Q: The target is a DNA-binding protein from Bacillota, with this sequence: MKWSRYWLIKPENEQFDFDETLTFSDEMFYNLSRINGLKDVRVTGHGHYFDGEGRLYVDVHIEGTMIVPCAISLEDTDYPFAIDETEIFAFYKPEDDEDVIEAKKDTADLTPVVWQEIMMAVPMRVVKEGAELQREGKGWKVLDETELDQDDEENPIDPRLAKLKDYFKDKE

The starting minibinder is: GRRRREERRRREMLALSQLAMSLIDIIEEIVAEALEQGADPEEAYREAQAAKRAVLRAFVQAMQ

A model of the two together, with the target as the first chain:
Amino acid sequence: MKWSRYWLIKPENEQFDFDETLTFSDEMFYNLSRINGLKDVRVTGHGHYFDGEGRLYVDVHIEGTMIVPCAISLEDTDYPFAIDETEIFAFYKPEDDEDVIEAKKDTADLTPVVWQEIMMAVPMRVVKEGAELQREGKGWKVLDETELDQDDEENPIDPRLAKLKDYFKDKE
Amino acid sequence: GRRRREERRRREMLALSQLAMSLIDIIEEIVAEALEQGADPEEAYREAQAAKRAVLRAFVQAMQ
């Protein structure tokens, strides 16, 4: 899933579709927490190159199955996932405030994006009860549902990440 | 050669992935502590997502 600017400037390649199956070696997971493997990963999408802007817009759909440990039994559990994202590759040196990926050596490489989107989607905890899977994480599960009780208590924050403290509202 | 560059890039991707996951785990741990102590969940989620996205963007850019 790499596209060079030389290939993209051809009129027949200004828009294109892709559909690929990815495999990941077991060694990629040996030192990762919360995930032990990936299977059946399929990456589909559409690219649109705008030569006047020097940008490639990529709409990507990623689906597959994570192999994650049950938080209680530590047994491997299949955890299906799907991700939809839009990524922008710049074939110029972007400004620091642009939310784009610099395509170095005139080549846009989507594979690191796919890997990182999957890693961002790894659940904090998974508990399997019978045939049911539950995604649990102290912050993740609560935020996903969006129905949250707000608490009046103050928030001490780790000084190493004081940036998070700056964004919390003062109570009342 | 080309094979050596590809093997070095693969090792680099693996090492950066381990670092990225460790940073994401730290972000989640701090957010979880904040939520237990009554932080606004919507703000904690936004800050967590912003921090994770910054980590991921740095990784993606390094691998281009």
């Amino acid at each position: 899933m790499k596209w060079s600017r030389y290939w993209l400037i051809k009129p027949e390649n200004e828009q294109f579709d892709f559909d690929e199956t990815l495999t990941f070696s077991d060694e990629m997971f040996y030192n990762l927490s919360r995930i032990n493997g990936l299977k059946d990963v399929r990456v589909t999408g559409h690219g649109h190159y705008f030569d006047g802007e020097g940008r490639l817009y990529v709409d990507v759909h990623i689906e597959g199955t994570m192999i994650v440990p049950c938080a209680i039994s530590l047994e491997d559990t299949d955890y299906p996932f799907a991700i939809d994202e839009t990524e922008i590759f710049a074939f110029y040196k972007p400004e620091d405030d642009e939310d784009v990926i610099e395509a170095k050596k005139d080549t846009a490489d989507l594979t690191p994006v796919v890997w990182q989107e999957i890693m961002m989607a790894v659940p904090m905890r998974v508990v399997k009860e019978g045939a049911e899977l539950q995604r649990e994480g102290k912050g993740w599960k609560v935020l996903d549902e969006t129905e949250l009780d707000q608490d009046d208590e103050e928030n001490p924050i780790d000084p190493r990440l004081a940036k998070l403290k700056d964004y919390f509202k003062d109570k009342e | 050669g080309r094979r050596r560059r590809e093997e070095r890039r693969r090792r680099e991707m693996l090492a950066l992935s381990q670092l990225a996951m460790s940073l994401i785990d730290i972000i989640e741990e701090i957010v979880a502590e904040a939520l237990e102590q009554g932080a606004d969940p919507e703000e904690a989620y936004r800050e967590a997502q912003a921090a994770k996205r910054a980590v991921l963007r740095a990784f993606v850019q390094a691998m281009q």

A: Every structure and effect on binding described here is a computed prediction, not a measurement.

Q: The first step is A39L, at a binder loop position with no steady target contact. Does it improve or worsen binding?

A: Neither; it is predicted to be neutral, so the parent sequence, the best design so far, stays. The pose shifts, but leucine also finds no partner, which probably explains the indifference.

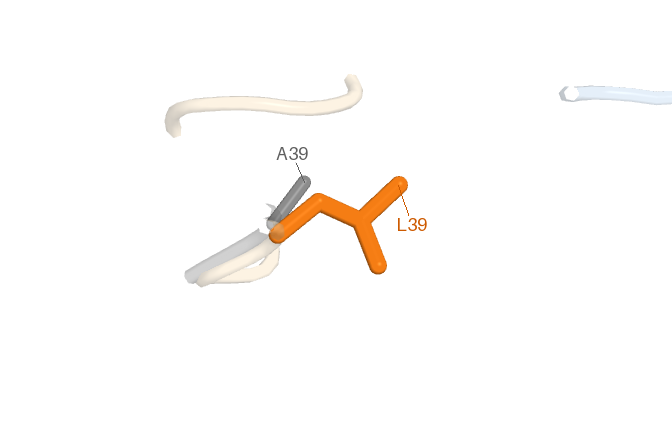
A39L, with the old binder laid onto the new pose, the old side chain gray and the new one orange; target residues, blue in close-ups, are too distant to appear. Throughout, dashed lines are the polar contacts of just the one model drawn; the description keeps to bonds found in a majority of the models.

Q: Binder M21 rests against target L32 and M119. How does M21F bind compared with the parent sequence?

A: About as tightly, by prediction, and it is not kept. Phenylalanine meets the same two residues, suggesting that this hydrophobic patch accepts either side chain.

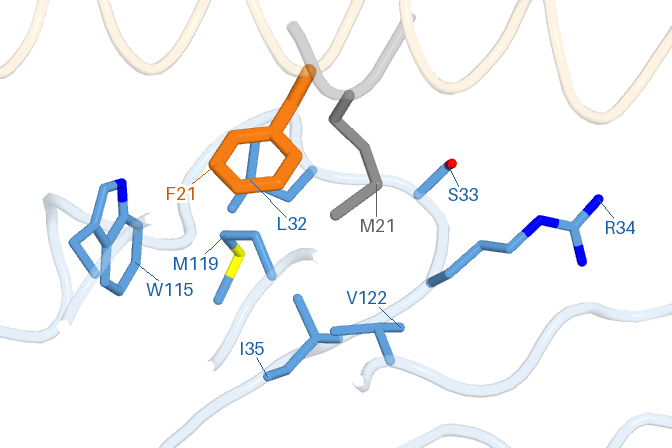
M21F among target residues including L32, W115 and M119.

Q: Binder D25 has a hydrogen bond to target S33 and a salt bridge to target R34. Does D25E make the association less stable?

A: No, modelled stability is about the same, and aspartate stays. In a shifted pose, glutamate keeps the hydrogen bond but loses the salt bridge, which therefore seems dispensable.

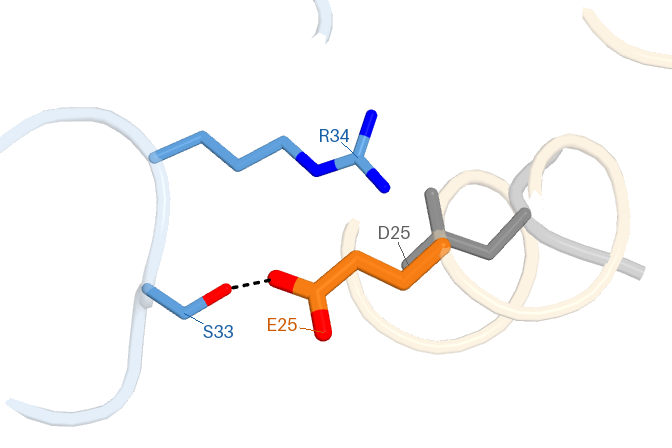
D25E beside target S33 and R34.

Q: What would you anticipate from A39G, back at the loop alanine that lacks a partner?

A: Essentially no change in predicted binding, so alanine stays. The pose moves, but glycine makes no steady contact either. This side chain seems to matter little in the starting design.

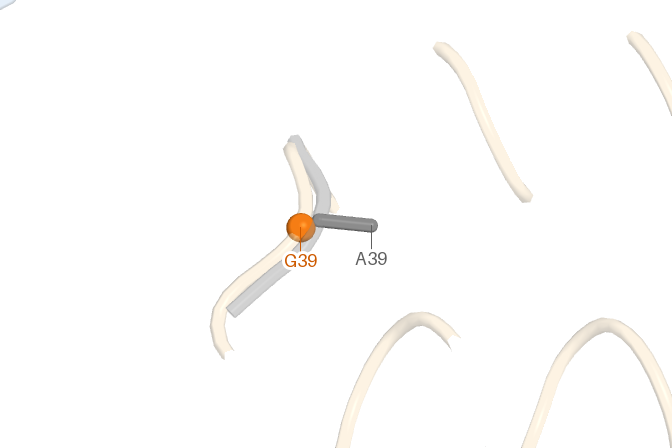
A39G, with the old binder laid onto the new pose and no target residue near enough to draw.

Q: Binder S17 lies against target W115 and hydrogen-bonds to it. Is S17D better, worse or equivalent?

A: Equivalent in the predictions, and not adopted. The pose shifts, yet aspartate preserves the hydrogen bond, which may be enough here.

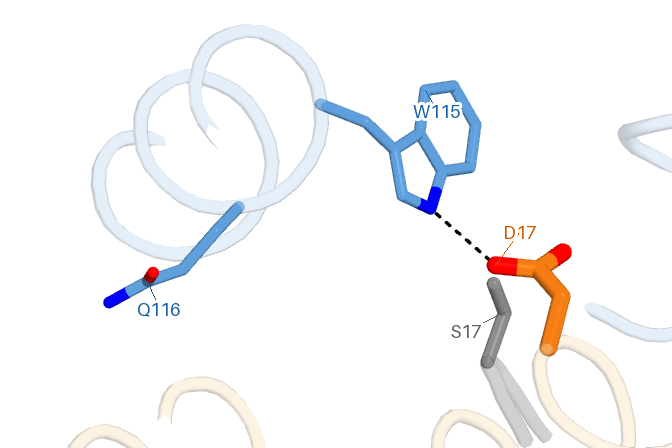
S17D with target W115 and Q116.

Q: Binder L23, in the first helix, has no steady target contact. Does L23K help or hurt binding?

A: It greatly improves predicted binding, and this variant becomes the parent sequence. Lysine lies against target F168, and the pose shifts, bringing binder M13, L14 and A34 against target M28, E27 and R160, respectively. Lysine's long, positively tipped chain can suit an aromatic ring, though the gain may come from the wider rearrangement.

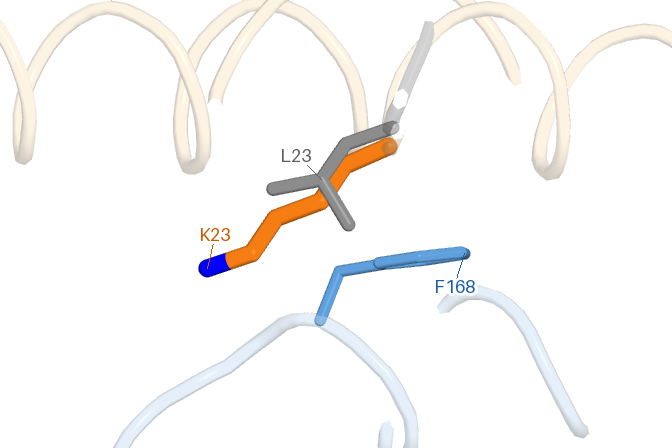
L23K beside target F168, with the old binder laid onto the new pose.

Q: Binder Y45, in the second helix, touches target M124, L133 and W140 and hydrogen-bonds to the backbone of target E136. Does Y45D destabilize the association?

A: Yes, the modelled association is less stable, so tyrosine stays. Aspartate holds none of those contacts, probably being too short and too polar for this hydrophobic cluster.

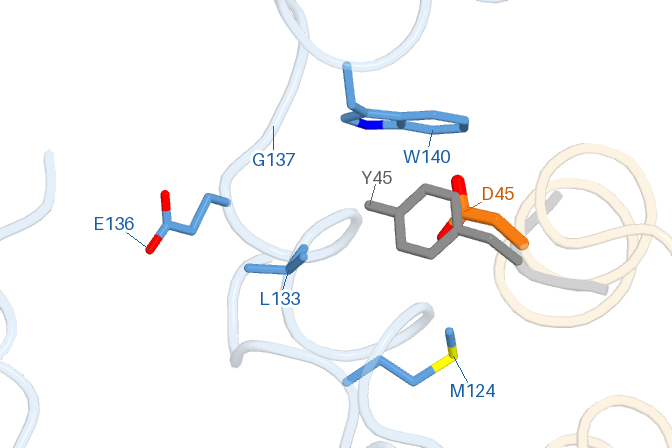
Y45D with target M124, L133, E136 and W140.

Q: Binder D25 now only grazes target S33, while binder I30 sits against target K163 and L164. What would you expect from D25S/I30R?

A: A large decline in predicted binding, and the pair is dropped. The pose shifts, with serine just brushing target R34 and arginine target E172. Losing isoleucine's hydrophobic packing is a plausible cause, but neither change is isolated.

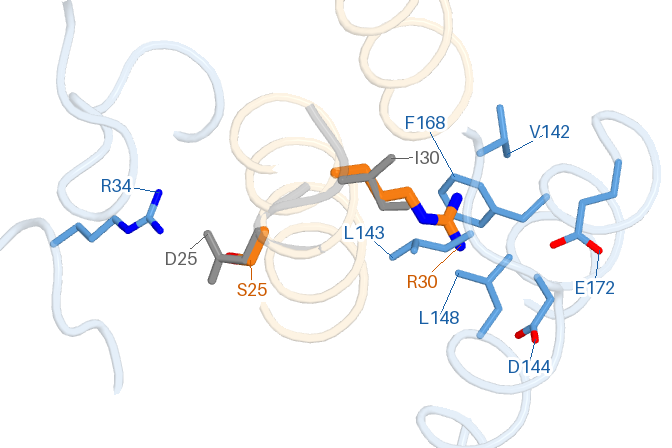
D25S/I30R with target residues including R34, F168 and E172, the old binder laid onto the new pose.

Q: Binder V31 lightly touches target M124 and L164, and binder E36 skims target K128. Is V31A/E36R better, worse or equivalent?

A: It is computed to be equivalent, so the parent sequence stands. Alanine keeps valine's faint contacts, and arginine hydrogen-bonds to the backbone of target V127. There was probably little to lose at either position.

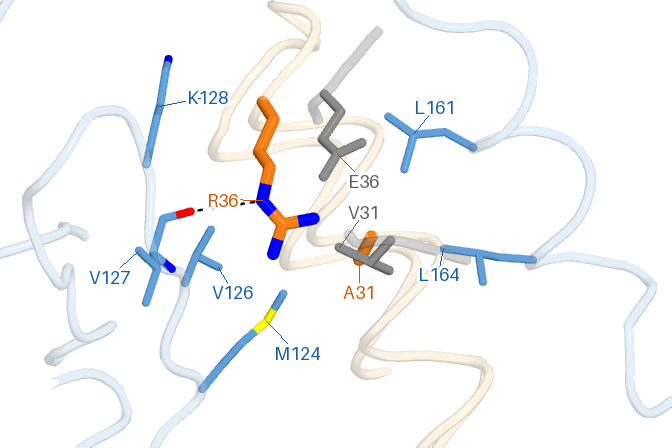
V31A/E36R near target M124, V127, K128 and L164.

Q: Binder E47 touches target L161 and forms a salt bridge with target K165. Binder Q61 lies against target E102 and hydrogen-bonds to its backbone. Does E47D/Q61R improve or worsen binding?

A: It sharply worsens predicted binding and is discarded. The shorter aspartate loses both partners, while arginine pairs with target D170 in a shifted pose. Either change could be responsible.

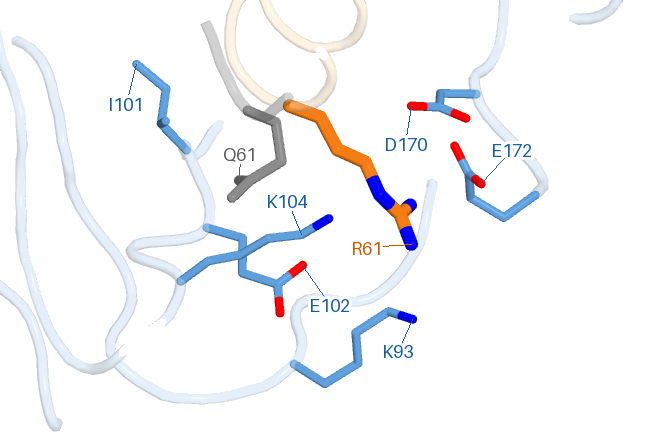
Q61R with target residues including E102, K104 and D170.

Q: Binder Y45 occupies the cluster around target M124, and binder Q49 touches target M120 and W140, hydrogen-bonding to the former's backbone. How does Y45P/Q49L compare with the parent sequence?

A: It is predicted to bind far more weakly and is not kept. Proline makes no steady contact, and leucine hardly reaches target M120. Proline may also disturb the helix, though the two effects cannot be separated.

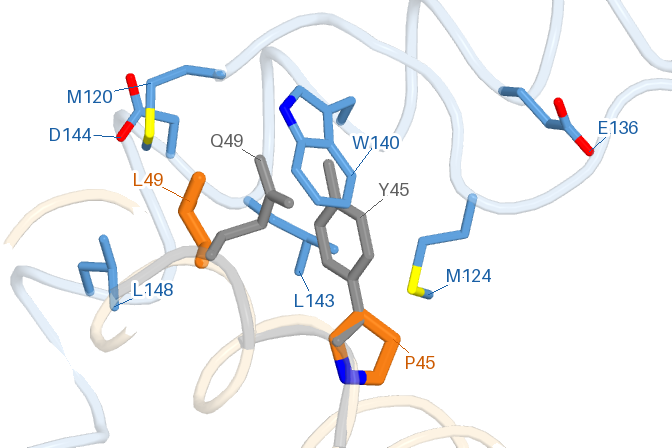
Y45P/Q49L with target M120, M124, E136 and W140.

Q: Binder R57 forms salt bridges with target E87 and D99 and touches target I101. Binder F59 rests on target P112 and W115. Does R57N/F59M make the association less stable?

A: Yes, predicted stability falls, so both originals stay. The pose shifts, with asparagine hydrogen-bonding to the backbone of target V100 and methionine meeting target Q116. Lost charge pairing, lost aromatic packing or both may be the cause.

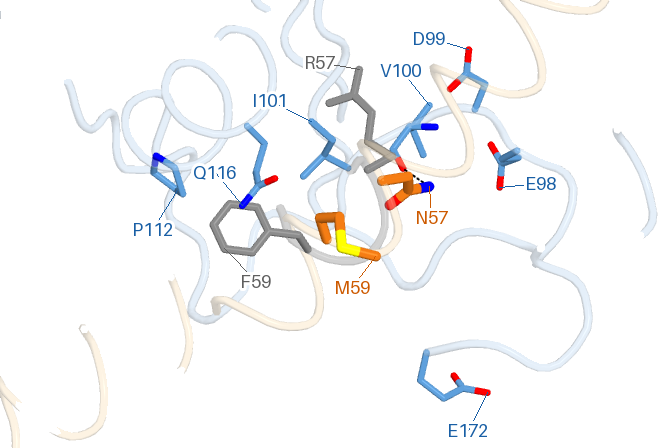
R57N/F59M near target D99, V100, P112 and Q116.

Q: Binder L14 lies against target E27 and M28. What would you anticipate from L14A?

A: Essentially no change in computed binding, and leucine stays. Alanine still touches target E27, so a bulky side chain seems unnecessary here.

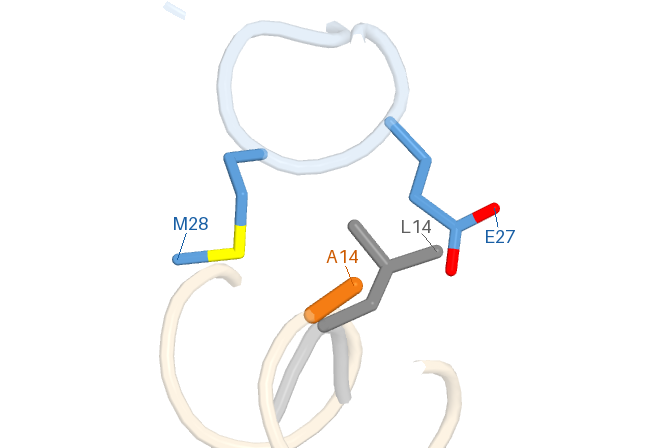
L14A beside target E27 and M28.

Q: L14F/A39L alters that same leucine along with binder A39, which now grazes target D158 and R160. Better binder, worse binder or equivalent?

A: A much worse binder, by prediction, and it is set aside. Phenylalanine keeps only target M28, the new leucine meets target L161, and the shifted pose breaks the salt bridge from binder R9 to target D109. Added bulk may unseat the binder. A39L is neutral alone only in the starting design, so neither change can be singled out.

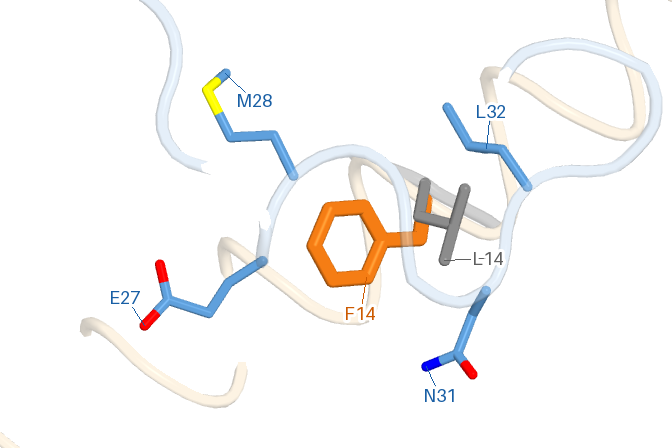
L14F with target E27, M28, N31 and L32, the old binder laid onto the new pose.

Q: Binder I26 rests against target Y167, and binder A39 has those same faint contacts. Does I26L/A39L improve or worsen binding?

A: It worsens predicted binding and is dropped. Neither leucine holds a steady contact, and in the shifted pose binder M21 leaves target L32. Isoleucine's shape may fit the tyrosine better, but the loop change could also contribute.

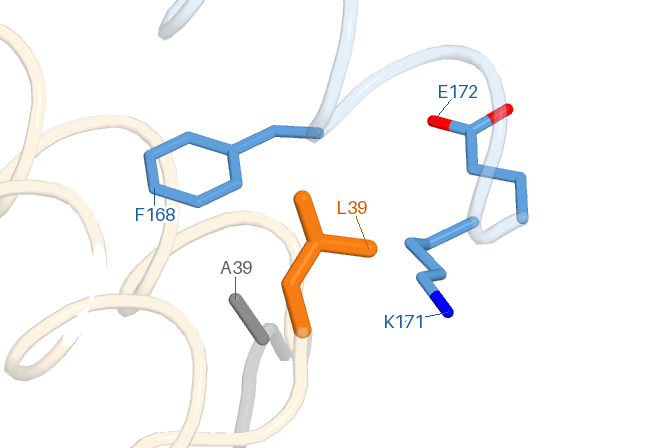
A39L with target F168, K171 and E172, the old binder laid onto the new pose.

Q: Binder S17 hydrogen-bonds to target W115, and binder V31 brushes target M124 and L164. How does S17T/V31P compare with the parent sequence?

A: It is expected to bind far more weakly, so the parent sequence stands. Threonine touches target W115 without the hydrogen bond, proline has no steady partner, and the pose moves. Proline plausibly distorts the first helix, although the lost bond may matter too.

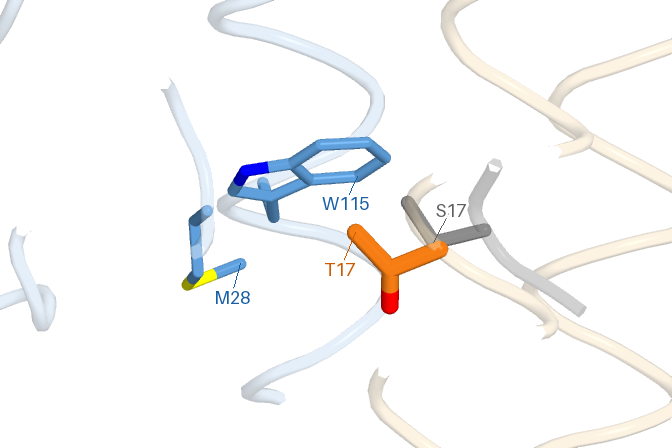
S17T with target M28 and W115, the old binder laid onto the new pose.

Q: Binder E36 and A54 only just reach target K128 and F168, respectively. Does E36R/A54K make the association less stable?

A: No, the modelled association becomes more stable, and this is the new parent sequence. Neither new side chain has a steady partner, so contacts do not explain the gain. Extra positive charge may suit this acidic target, but neither change is tested alone.

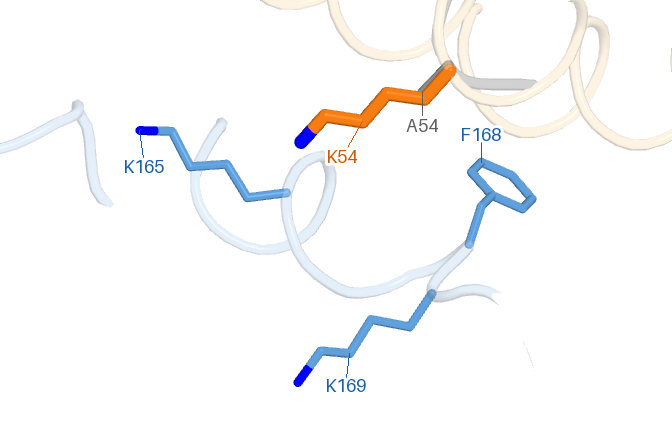
A54K near target K165, F168 and K169.

Q: Binder K23 lies against target F168. What would you anticipate from K23L?

A: A large decline in predicted binding, so lysine stays. Leucine also touches target F168, so that contact alone cannot explain the preference. Lysine's charge may be what matters, through attraction to the ring or to the acidic target overall.

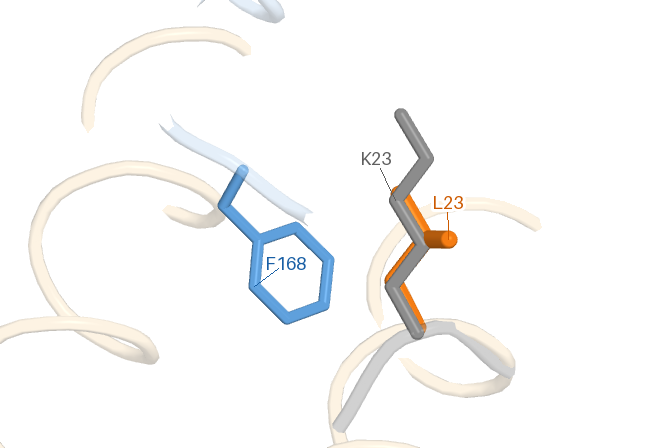
K23L beside target F168.

Q: Binder Q18, in the first helix, grazes target E27. Is Q18P better, worse or equivalent?

A: Worse in the predictions, and it is not kept. Proline meets target N31 and L32, but the pose shifts, separating binder M21 from target M119 and binder E28 from target R34. Proline cannot donate a backbone hydrogen bond and probably strains the helix.

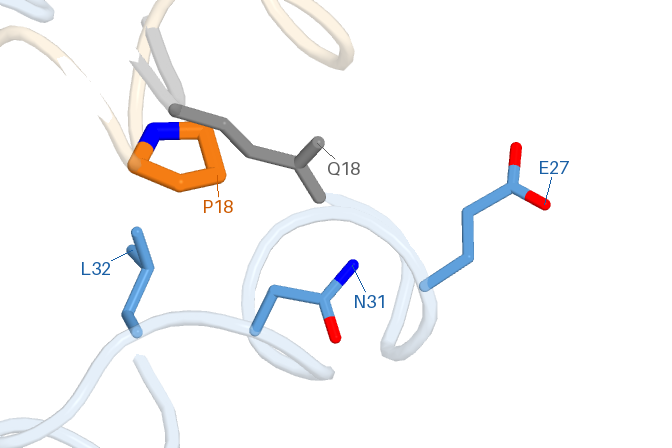
Q18P with target E27, N31 and L32.

Q: Which design is best overall?

A: The one carrying L23K/E36R/A54K, which is predicted to bind far better than the start, with a confidently modelled interface. Its sequence is: GRRRREERRRREMLALSQLAMSKIDIIEEIVAEALRQGADPEEAYREAQAAKRKVLRAFVQAMQ

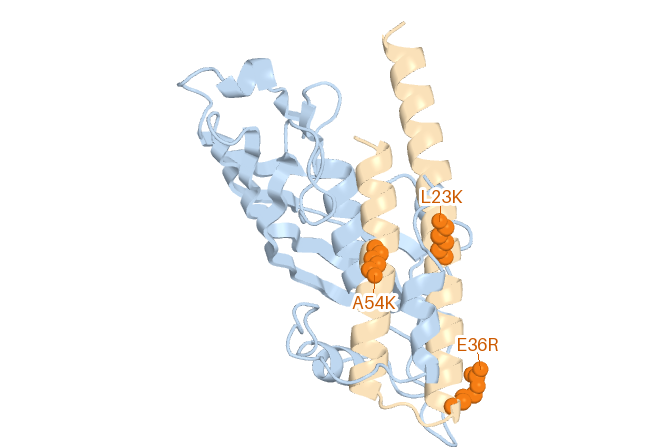
The whole final complex, with the target pale blue, the binder pale orange and the side chains that differ from the start as orange spheres.

Q: What does this target want from a binder?

A: The predictions favor two intact helices presenting a broad hydrophobic surface. On the first, binder M21 covers target L32 and M119, while binder I26, I27 and I30 meet the target's L164, Y167 and F168 patch. On the second, binder Y45 rests on target M124, and binder L56, F59 and V60 cover the target helix from P112 to M120.

Polar contacts border that surface. Binder R9, E28 and R57 pair with target D109, R34 and E87, respectively, and binder S17 and Q61 hydrogen-bond to target W115 and the backbone of target E102.

The clearest predicted preferences in the binder are lysine over leucine at position 23 and tyrosine over aspartate at 45. Arginine at 36 with lysine at 54 is favored as a pair. Alanine at 14, aspartate at 17, phenylalanine at 21 and glutamate at 25 are each tolerated where tried.

The predictions disfavor every variant that puts proline in a helix. With less certainty, because these changes come in pairs, they also argue against replacing binder I26 or I30, disturbing binder E47 with Q61 or R57 with F59, and enlarging binder positions 14 and 39 together.